Biochemist: The target is a STAS domain-containing protein from Clostridium.

Target sequence: MFLKDGNYNEFGIEVSFNEFELYLNEISEETITLDIHGIVQTQVTFEQFCWYINEYKHSNKRTLVLEDLTESICSVFIDMKDIKHIIKGVHFYEDSYILILKHNIMYRLIVEY

Starting nanobody, numbered sequentially along the chain: DVQLVESGGGLVQPGGSLRLSCAASESISGILFMAWYRQGPGEQRELVAVIIDGRFPFYADSVKGRFTISRDNAKNMVYLLMSNLRPEDTAVYYCNRDRDGPWGQGTQVTVSS

Backbone model:
């Protein structure tokens, strides 16, 4: 982590995808709310969260998939090349991760304990 | 360090509007978080609004629907448009990117009849 106590940002800490991946494993099967901000603003709730990465060999495309373990009809697909920043929330954003994507899209991943 | 200078405060009647400005001495286009804080008499400084990646605003519950944060990267400016002001909005308002960074002088907003 690049941040020190003197440079600590109270809103969040930018993290790698590997650190985010560890977090996704930690919150598997928890209740997760995904806030989606783009052209439209909406929320999706996964009662039993799961995730995986699809690789499309023909196009070299990698897609992060977020969905409900009990139903696949509520799936969110994120093209991994579109992820600009991954932010671990602190203080005000605690219990969440923020994904900043290309094209003015933001996802906020909130654990409902 | 980036110097941040707040302006635009003043005396206003309840229900009135003000636009606060925050001028940065350096480019803010690469700064992920920019925020407005306020401190009322005898109170601790509190977060009012934050704008993430210059595009995604978040607001304290007390100001949601009344205040709008925005950023102009070309002008190195951050704004807080305050409308429907109330006496409890009376405070010195500060712009900052980092909780631990140096604070400017702030700009006084006074809401009274």
């Amino acid at each position: 982590m690049f941040l020190k106590d003197g440079n600590y940002n109270e809103f969040g800490i930018e993290v790698s995808f590997n650190e985010f991946e560890l977090y996704l494993n930690e919150i598997s099967e928890e209740t997760i709310t995904l806030d989606i901000h783009g052209i439209v603003q909406t929320q999706v709730t996964f009662e039993q969260f799961c995730w995986y990465i699809n690789e499309y060999k023909h196009s070299n495309k990698r897609t992060l998939v977020l969905e409900d373990l009990t139903e696949s009809i509520c799936s969110v697909f994120i093209d991994m090349k579109d992820i600009k920043h991954i932010i671990k929330g602190v203080h005000f954003y605690e219990d969440s991760y923020i994904l900043i994507l290309k094209h003015n899209i933001m996802y906020r991943l909130i654990v409902e304990y | 360090d980036v110097q941040l200078v707040e302006s635009g405060g003043g005396l206003v009647q309840p229900g009135g509007s003000l636009r606060l400005s925050c001028a940065a001495s350096e480019s803010i286009s690469g700064i992920l978080f920019m925020a407005w804080y306020r401190q009322g008499p005898g109170e601790q400084r509190e977060l009012v609004a934050v704008i993430i990646d210059g595009r995604f605003p978040f607001y304290a519950d007390s100001v949601k629907g009344r205040f709008t944060i925005s950023r102009d990267n070309a002008k190195n400016m951050v704004y807080l448009l305050m409308s429907n002001l109330r006496p409890e909005d009376t405070a010195v308002y500060y712009c900052n990117r980092d909780r631990d960074g140096p604070w400017g002088q702030g700009t006084q907003v006074t809401v009274s009849s």

Structural biologist: All structures and binding effects here are computed predictions that only experiments could confirm.

Biochemist: What does R55->A in the binder's CDR2 do?

Structural biologist: The modelled interaction gets stronger. The arginine hydrogen-bonds to target N104 but sits near the positive target K84. Alanine rests against target H37 in a shifted pose, and binder L32, F33 and I52 find new hydrophobic contacts. Relief of charge repulsion may contribute, although binder D53 loses its salt bridge to K84. This mutant becomes our reference.

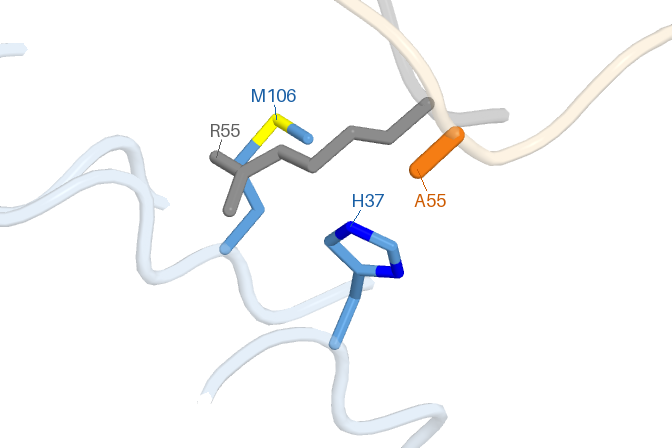
R55->A near target H37 and M106, with the old side chain gray, the new one orange and target residues blue. Here and below, any dashes link polar atoms that lie close in one sampled model; some don't hold up in repeat predictions, and the text doesn't count them.

Biochemist: And G54->E, next door?

Structural biologist: That weakens the modelled interaction, so the reference stands. The glycine grazes target H37, whereas glutamate finds no steady partner. The pose shifts, and binder F33 and A35 lose their packing on target Y93 and F11, respectively, which may outweigh the contacts gained elsewhere.

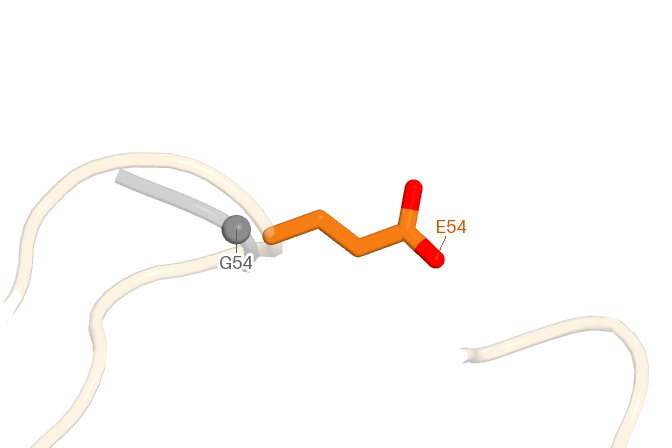
G54->E, with the old binder overlaid on the new pose.

Biochemist: What about F58->V in CDR2?

Structural biologist: The modelled interaction becomes much stronger, and the mutation is carried forward. Either side chain lies against target F92 and Y93, and binder Y37 gains packing on target E10. The smaller valine may fit this aromatic surface more comfortably, but the contacts hardly explain so large a gain.

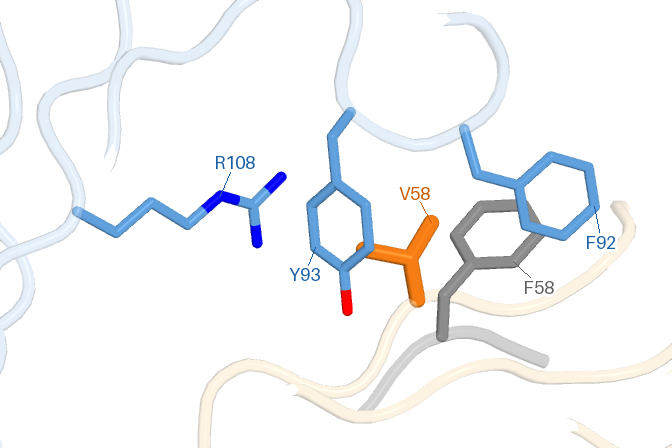
F58->V beside target F92, Y93 and R108.

Biochemist: Suppose I52->F, G54->E and Y59->E come together in CDR2.

Structural biologist: They give a stronger modelled interaction, and this is the new reference. Binder I52 packs against target Y93 and I98; F52 keeps I98, reaches I100 and M106, and makes a backbone hydrogen bond to Y93. Binder positions 54 and 59 only brush the target, before and after. Elsewhere, some packing changes and binder D100 gains a salt bridge to target K4. The ring plausibly fills a hydrophobic patch, but no mutation can take individual credit.

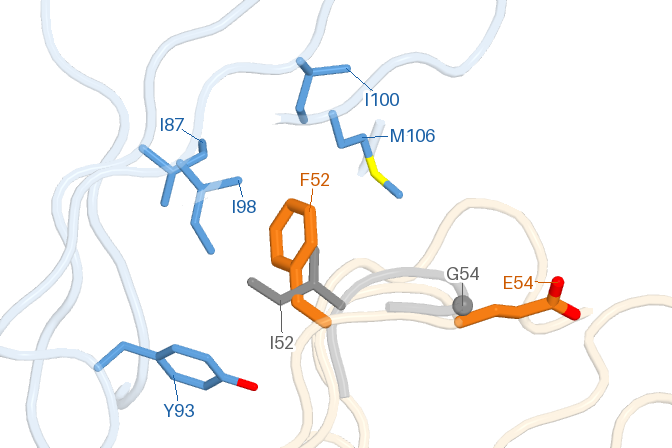
I52->F and G54->E, with target Y93, I98, I100 and M106.

Biochemist: How does L32->I in CDR1 compare?

Structural biologist: The modelled interaction is essentially unchanged, and leucine stays. Isoleucine retains target M1 and L3 but trades I87 and I100 for F2, while binder F33 and R97 pick up target N9. The gains and losses seem to balance.

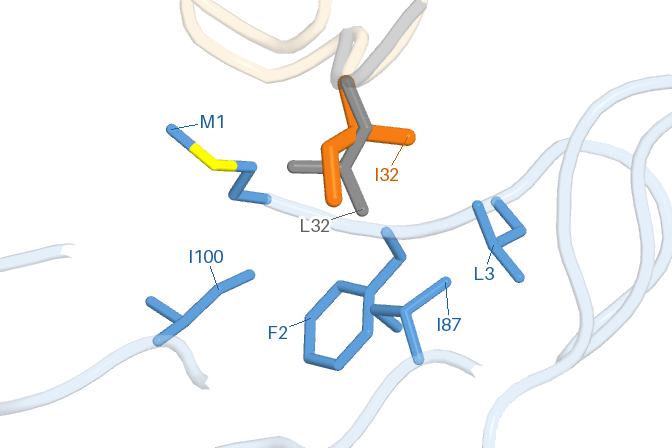
L32->I among target M1, F2, L3, I87 and I100.

Biochemist: What happens with V58->F, restoring the original residue?

Structural biologist: A much weaker modelled interaction results, so valine remains. Valine contacts target F92 and Y93, whereas phenylalanine now manages only F92. Together with the earlier swap, this suggests the site suits a compact side chain better than a bulky ring.

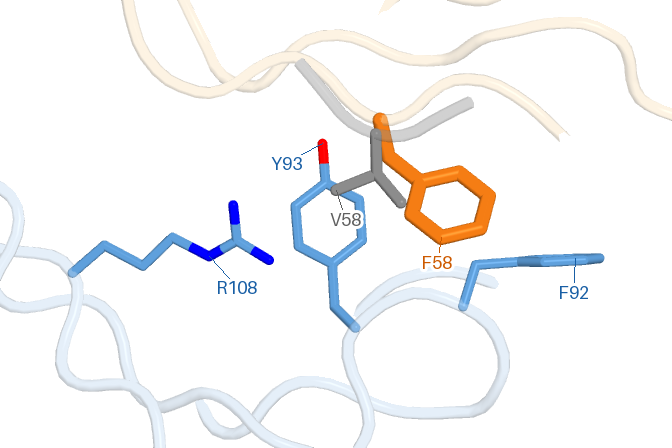
V58->F beside target F92, Y93 and R108.

Biochemist: And F56->E in the same loop?

Structural biologist: The modelled interaction weakens sharply. In the reference, the ring nestles among target D35, H37, I98, M106, Y107 and R108, and the residue makes a backbone hydrogen bond to Y93. The mutant cannot be placed reliably. Glutamate probably sacrifices that packing while bringing negative charge near D35.

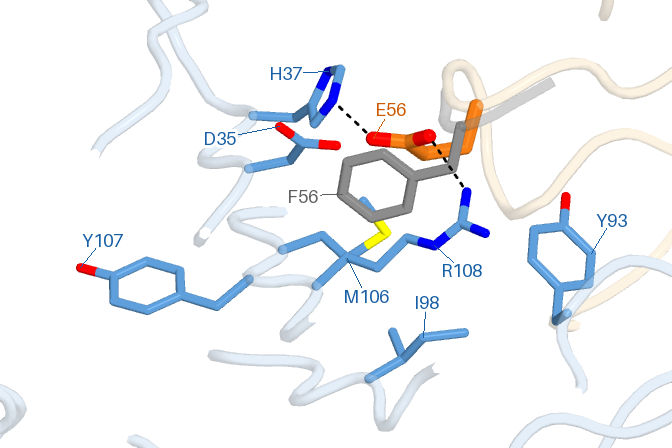
F56->E with target D35, H37, Y93, I98, M106, Y107 and R108.

Biochemist: Moving to CDR3, what does D98->I do?

Structural biologist: It makes the modelled interaction far weaker. The aspartate forms a salt bridge with target K4 and lies against E10. With isoleucine, no trustworthy pose emerges, so I can only infer that a hydrophobic group is poorly suited to this charged patch.

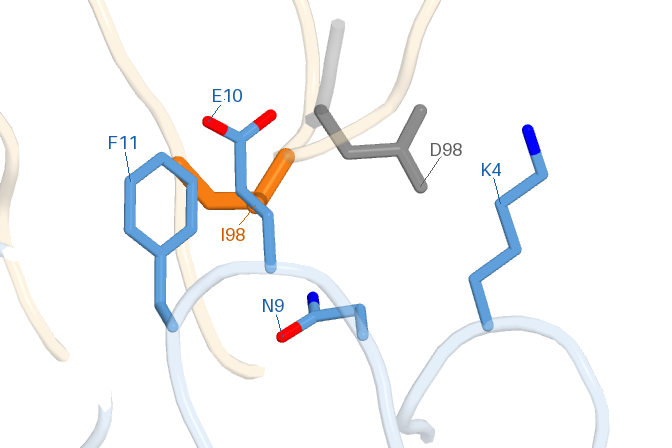
D98->I overlaid on the reference pose, near target K4, N9, E10 and F11.

Biochemist: What about D98->N?

Structural biologist: Here the modelled interaction is weaker too, though less drastically. Asparagine keeps the packing on target E10, but neither it nor binder D100 forms a salt bridge with target K4. Binder G30 and F33 also lose contacts near the target's N-terminus. Since asparagine is similar in shape to aspartate, the charge appears to matter, and D98 stays.

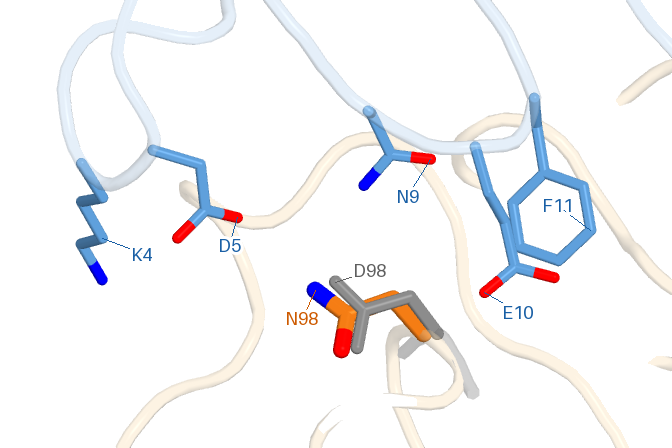
D98->N with target K4, D5, N9, E10 and F11.

Biochemist: How about G30->H in CDR1 with D98->S and D100->Y in CDR3?

Structural biologist: The combination weakens the modelled interaction and is dropped. The backbone hydrogen bond between binder G30 and target F2 disappears, as do the salt bridges to target K4. Histidine and tyrosine find no lasting contact, and serine only skims target E10. Any of these losses could contribute.

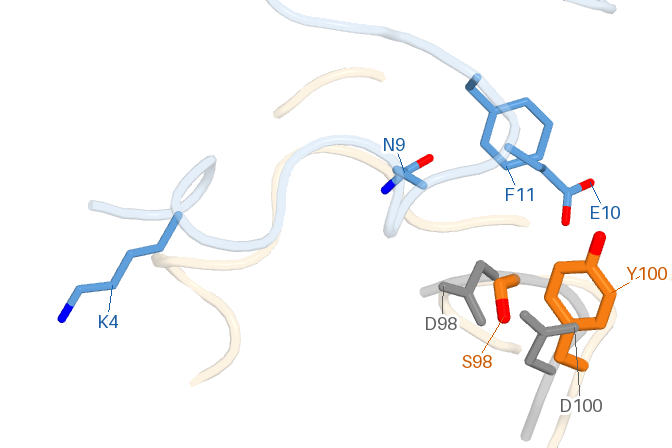
D98->S and D100->Y near target K4, N9, E10 and F11.

Biochemist: What does P57->S do in CDR2?

Structural biologist: The modelled interaction gets much weaker. Proline has only glancing contact with target Y93 and R108, and serine with Y93, so direct contacts explain little. Further away, binder G30 loses its bond to target F2, and binder L32 and F33 come off target L3. Proline may hold the loop in a shape that seats the whole binder.

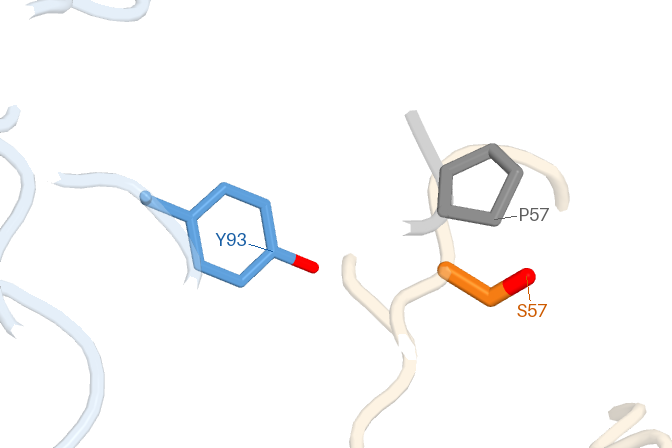
P57->S beside target Y93.

Biochemist: And V50->D, at the start of CDR2?

Structural biologist: That leaves the modelled interaction far weaker. Valine sits against target F11, F92 and Y93, with a backbone hydrogen bond to Y93, while the mutant has no dependable pose. Burying a carboxylate among those rings would probably cost its hydration without supplying a countercharge.

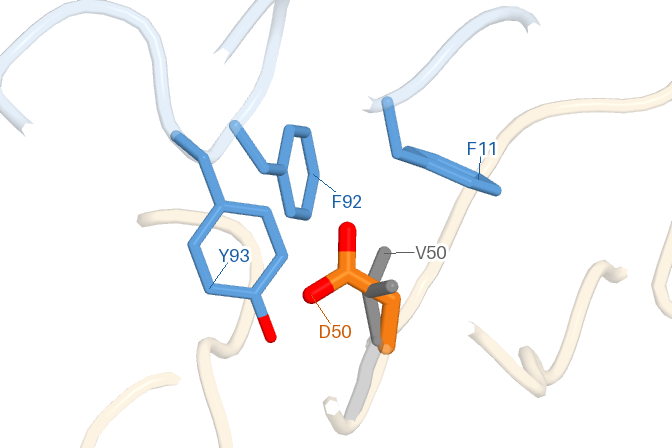
V50->D overlaid on the reference pose, with target F11, F92 and Y93.

Biochemist: What of its neighbour, I51->K?

Structural biologist: The modelled interaction weakens greatly. Isoleucine scarcely reaches target Y93, and lysine has no stable target contact. Binder F52 gains packing on Y93, but binder G30 and D100 lose their links to target F2 and K4. This position usually faces a nanobody's core, so a charge may disturb the structure supporting the loops.

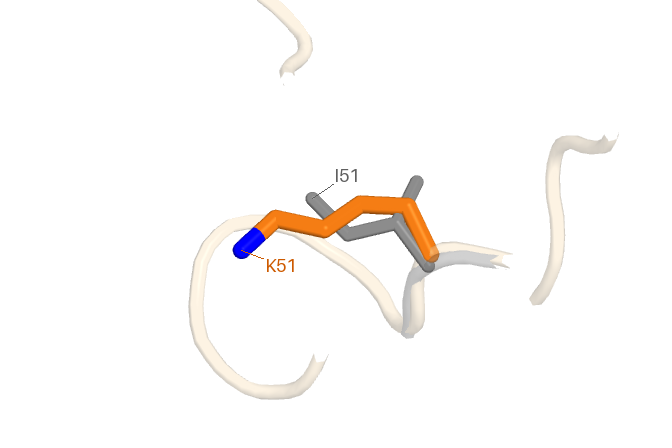
I51->K, with the old binder overlaid on the new pose.

Biochemist: Take I31->L and L32->I in CDR1, plus R99->E in CDR3.

Structural biologist: This mutant's modelled interaction is much weaker, and its pose is different. Binder residues 31 and 32 leave the target's N-terminal region for N104, H37 and M106. Binder R99 forms a salt bridge with target E10, whereas E99 hydrogen-bonds to target H85. L32->I alone is neutral, and repulsion from E10 is a plausible cause, but the charge reversal isn't isolated here.

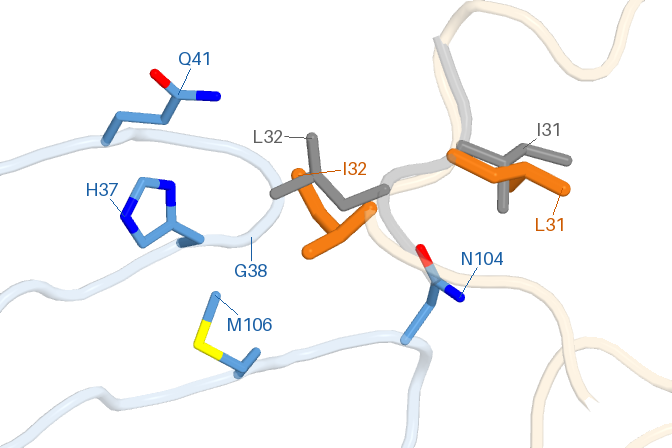
I31->L and L32->I in the new pose with the old binder overlaid, near target H37, N104 and M106.

Biochemist: How does E59->T in CDR2 fare?

Structural biologist: The modelled interaction stays about level, so the reference keeps glutamate. Either residue makes only marginal contact with target F92, suggesting that this position does not need a negative charge.

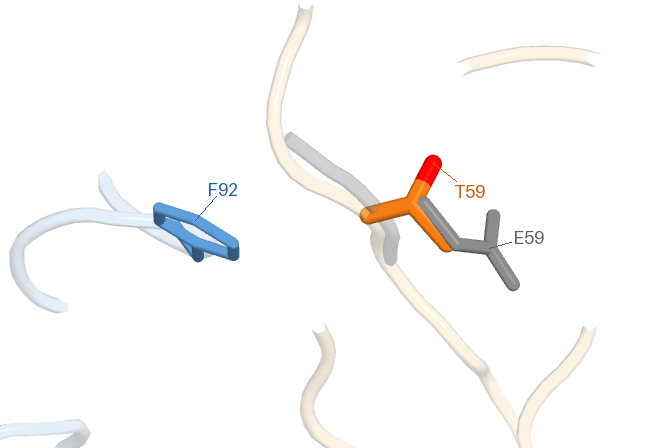
E59->T beside target F92.

Biochemist: What about A35->M in CDR1 with V50->L and A55->Y in CDR2?

Structural biologist: Together they make the modelled interaction far weaker. In the reference, binder A35 meets target F11, V50 meets the F11, F92 and Y93 cluster, and A55 meets target H37. The mutant has no reliable placement. Every replacement is larger, so crowding is a likely explanation, though I cannot say at which position.

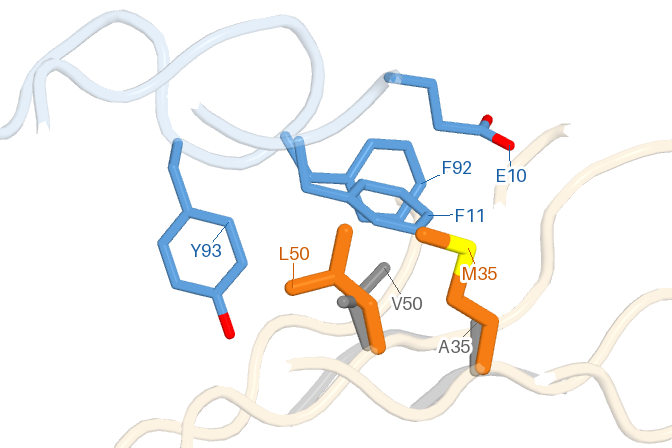
A35->M and V50->L overlaid on the reference pose, with target E10, F11, F92 and Y93.

Biochemist: And R99->P in CDR3?

Structural biologist: The modelled interaction gets weaker, and arginine is retained. Proline still touches target E10 but lacks arginine's salt bridge and backbone hydrogen bond to it, consistent with having neither a charge nor a backbone NH. Binder D100 also loses its pairing with target K4. Like the mutant containing E99, this points toward a preference for positive charge here.

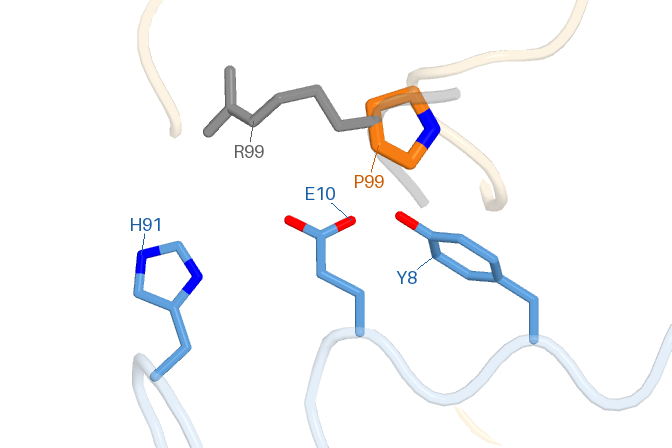
R99->P near target Y8, E10 and H91.

Biochemist: Which design comes out best overall?

Structural biologist: The one carrying I52->F, G54->E, R55->A, F58->V and Y59->E. Its modelled interaction is much stronger than the starting nanobody's, and its interface is predicted with confidence.

Final sequence: DVQLVESGGGLVQPGGSLRLSCAASESISGILFMAWYRQGPGEQRELVAVIFDEAFPVEADSVKGRFTISRDNAKNMVYLLMSNLRPEDTAVYYCNRDRDGPWGQGTQVTVSS

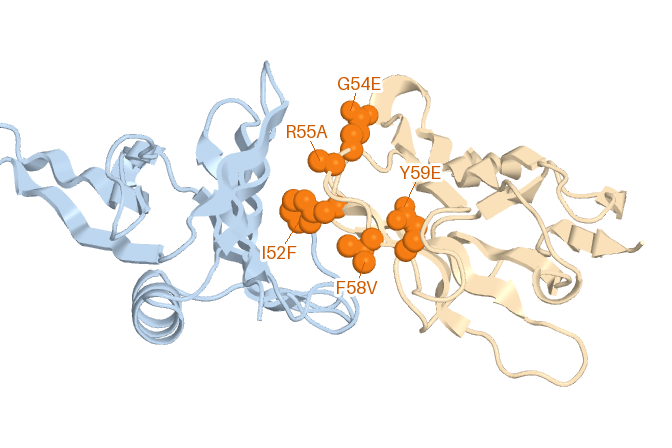
The final complex, with the target pale blue, the binder pale orange and side chains that differ from the start as orange spheres.

Biochemist: So what does this target want from a binder?

Structural biologist: The predictions favor a closely fitted hydrophobic centre. Compact binder residues A35, V50 and V58, helped by framework L47, cover target F11, F92 and Y93. Aromatic binder residues F52 and F56 suit the surface around target I98 and M106, with a small A55 against target H37. In CDR1, hydrophobic L32 and F33 cover target L3 and I87, while G30 bonds to the backbone of target F2.

Beside that centre, they favor complementary charges: acidic binder D98 and D100 for target K4, and basic binder R99 for target E10. Binder I51 and P57 are worth keeping, probably for structural support. The predictions argue against charge at binder positions 50, 51 and 56, arginine at 55, phenylalanine at 58, removing the CDR3 salt bridges, and enlarging 35, 50 and 55 together.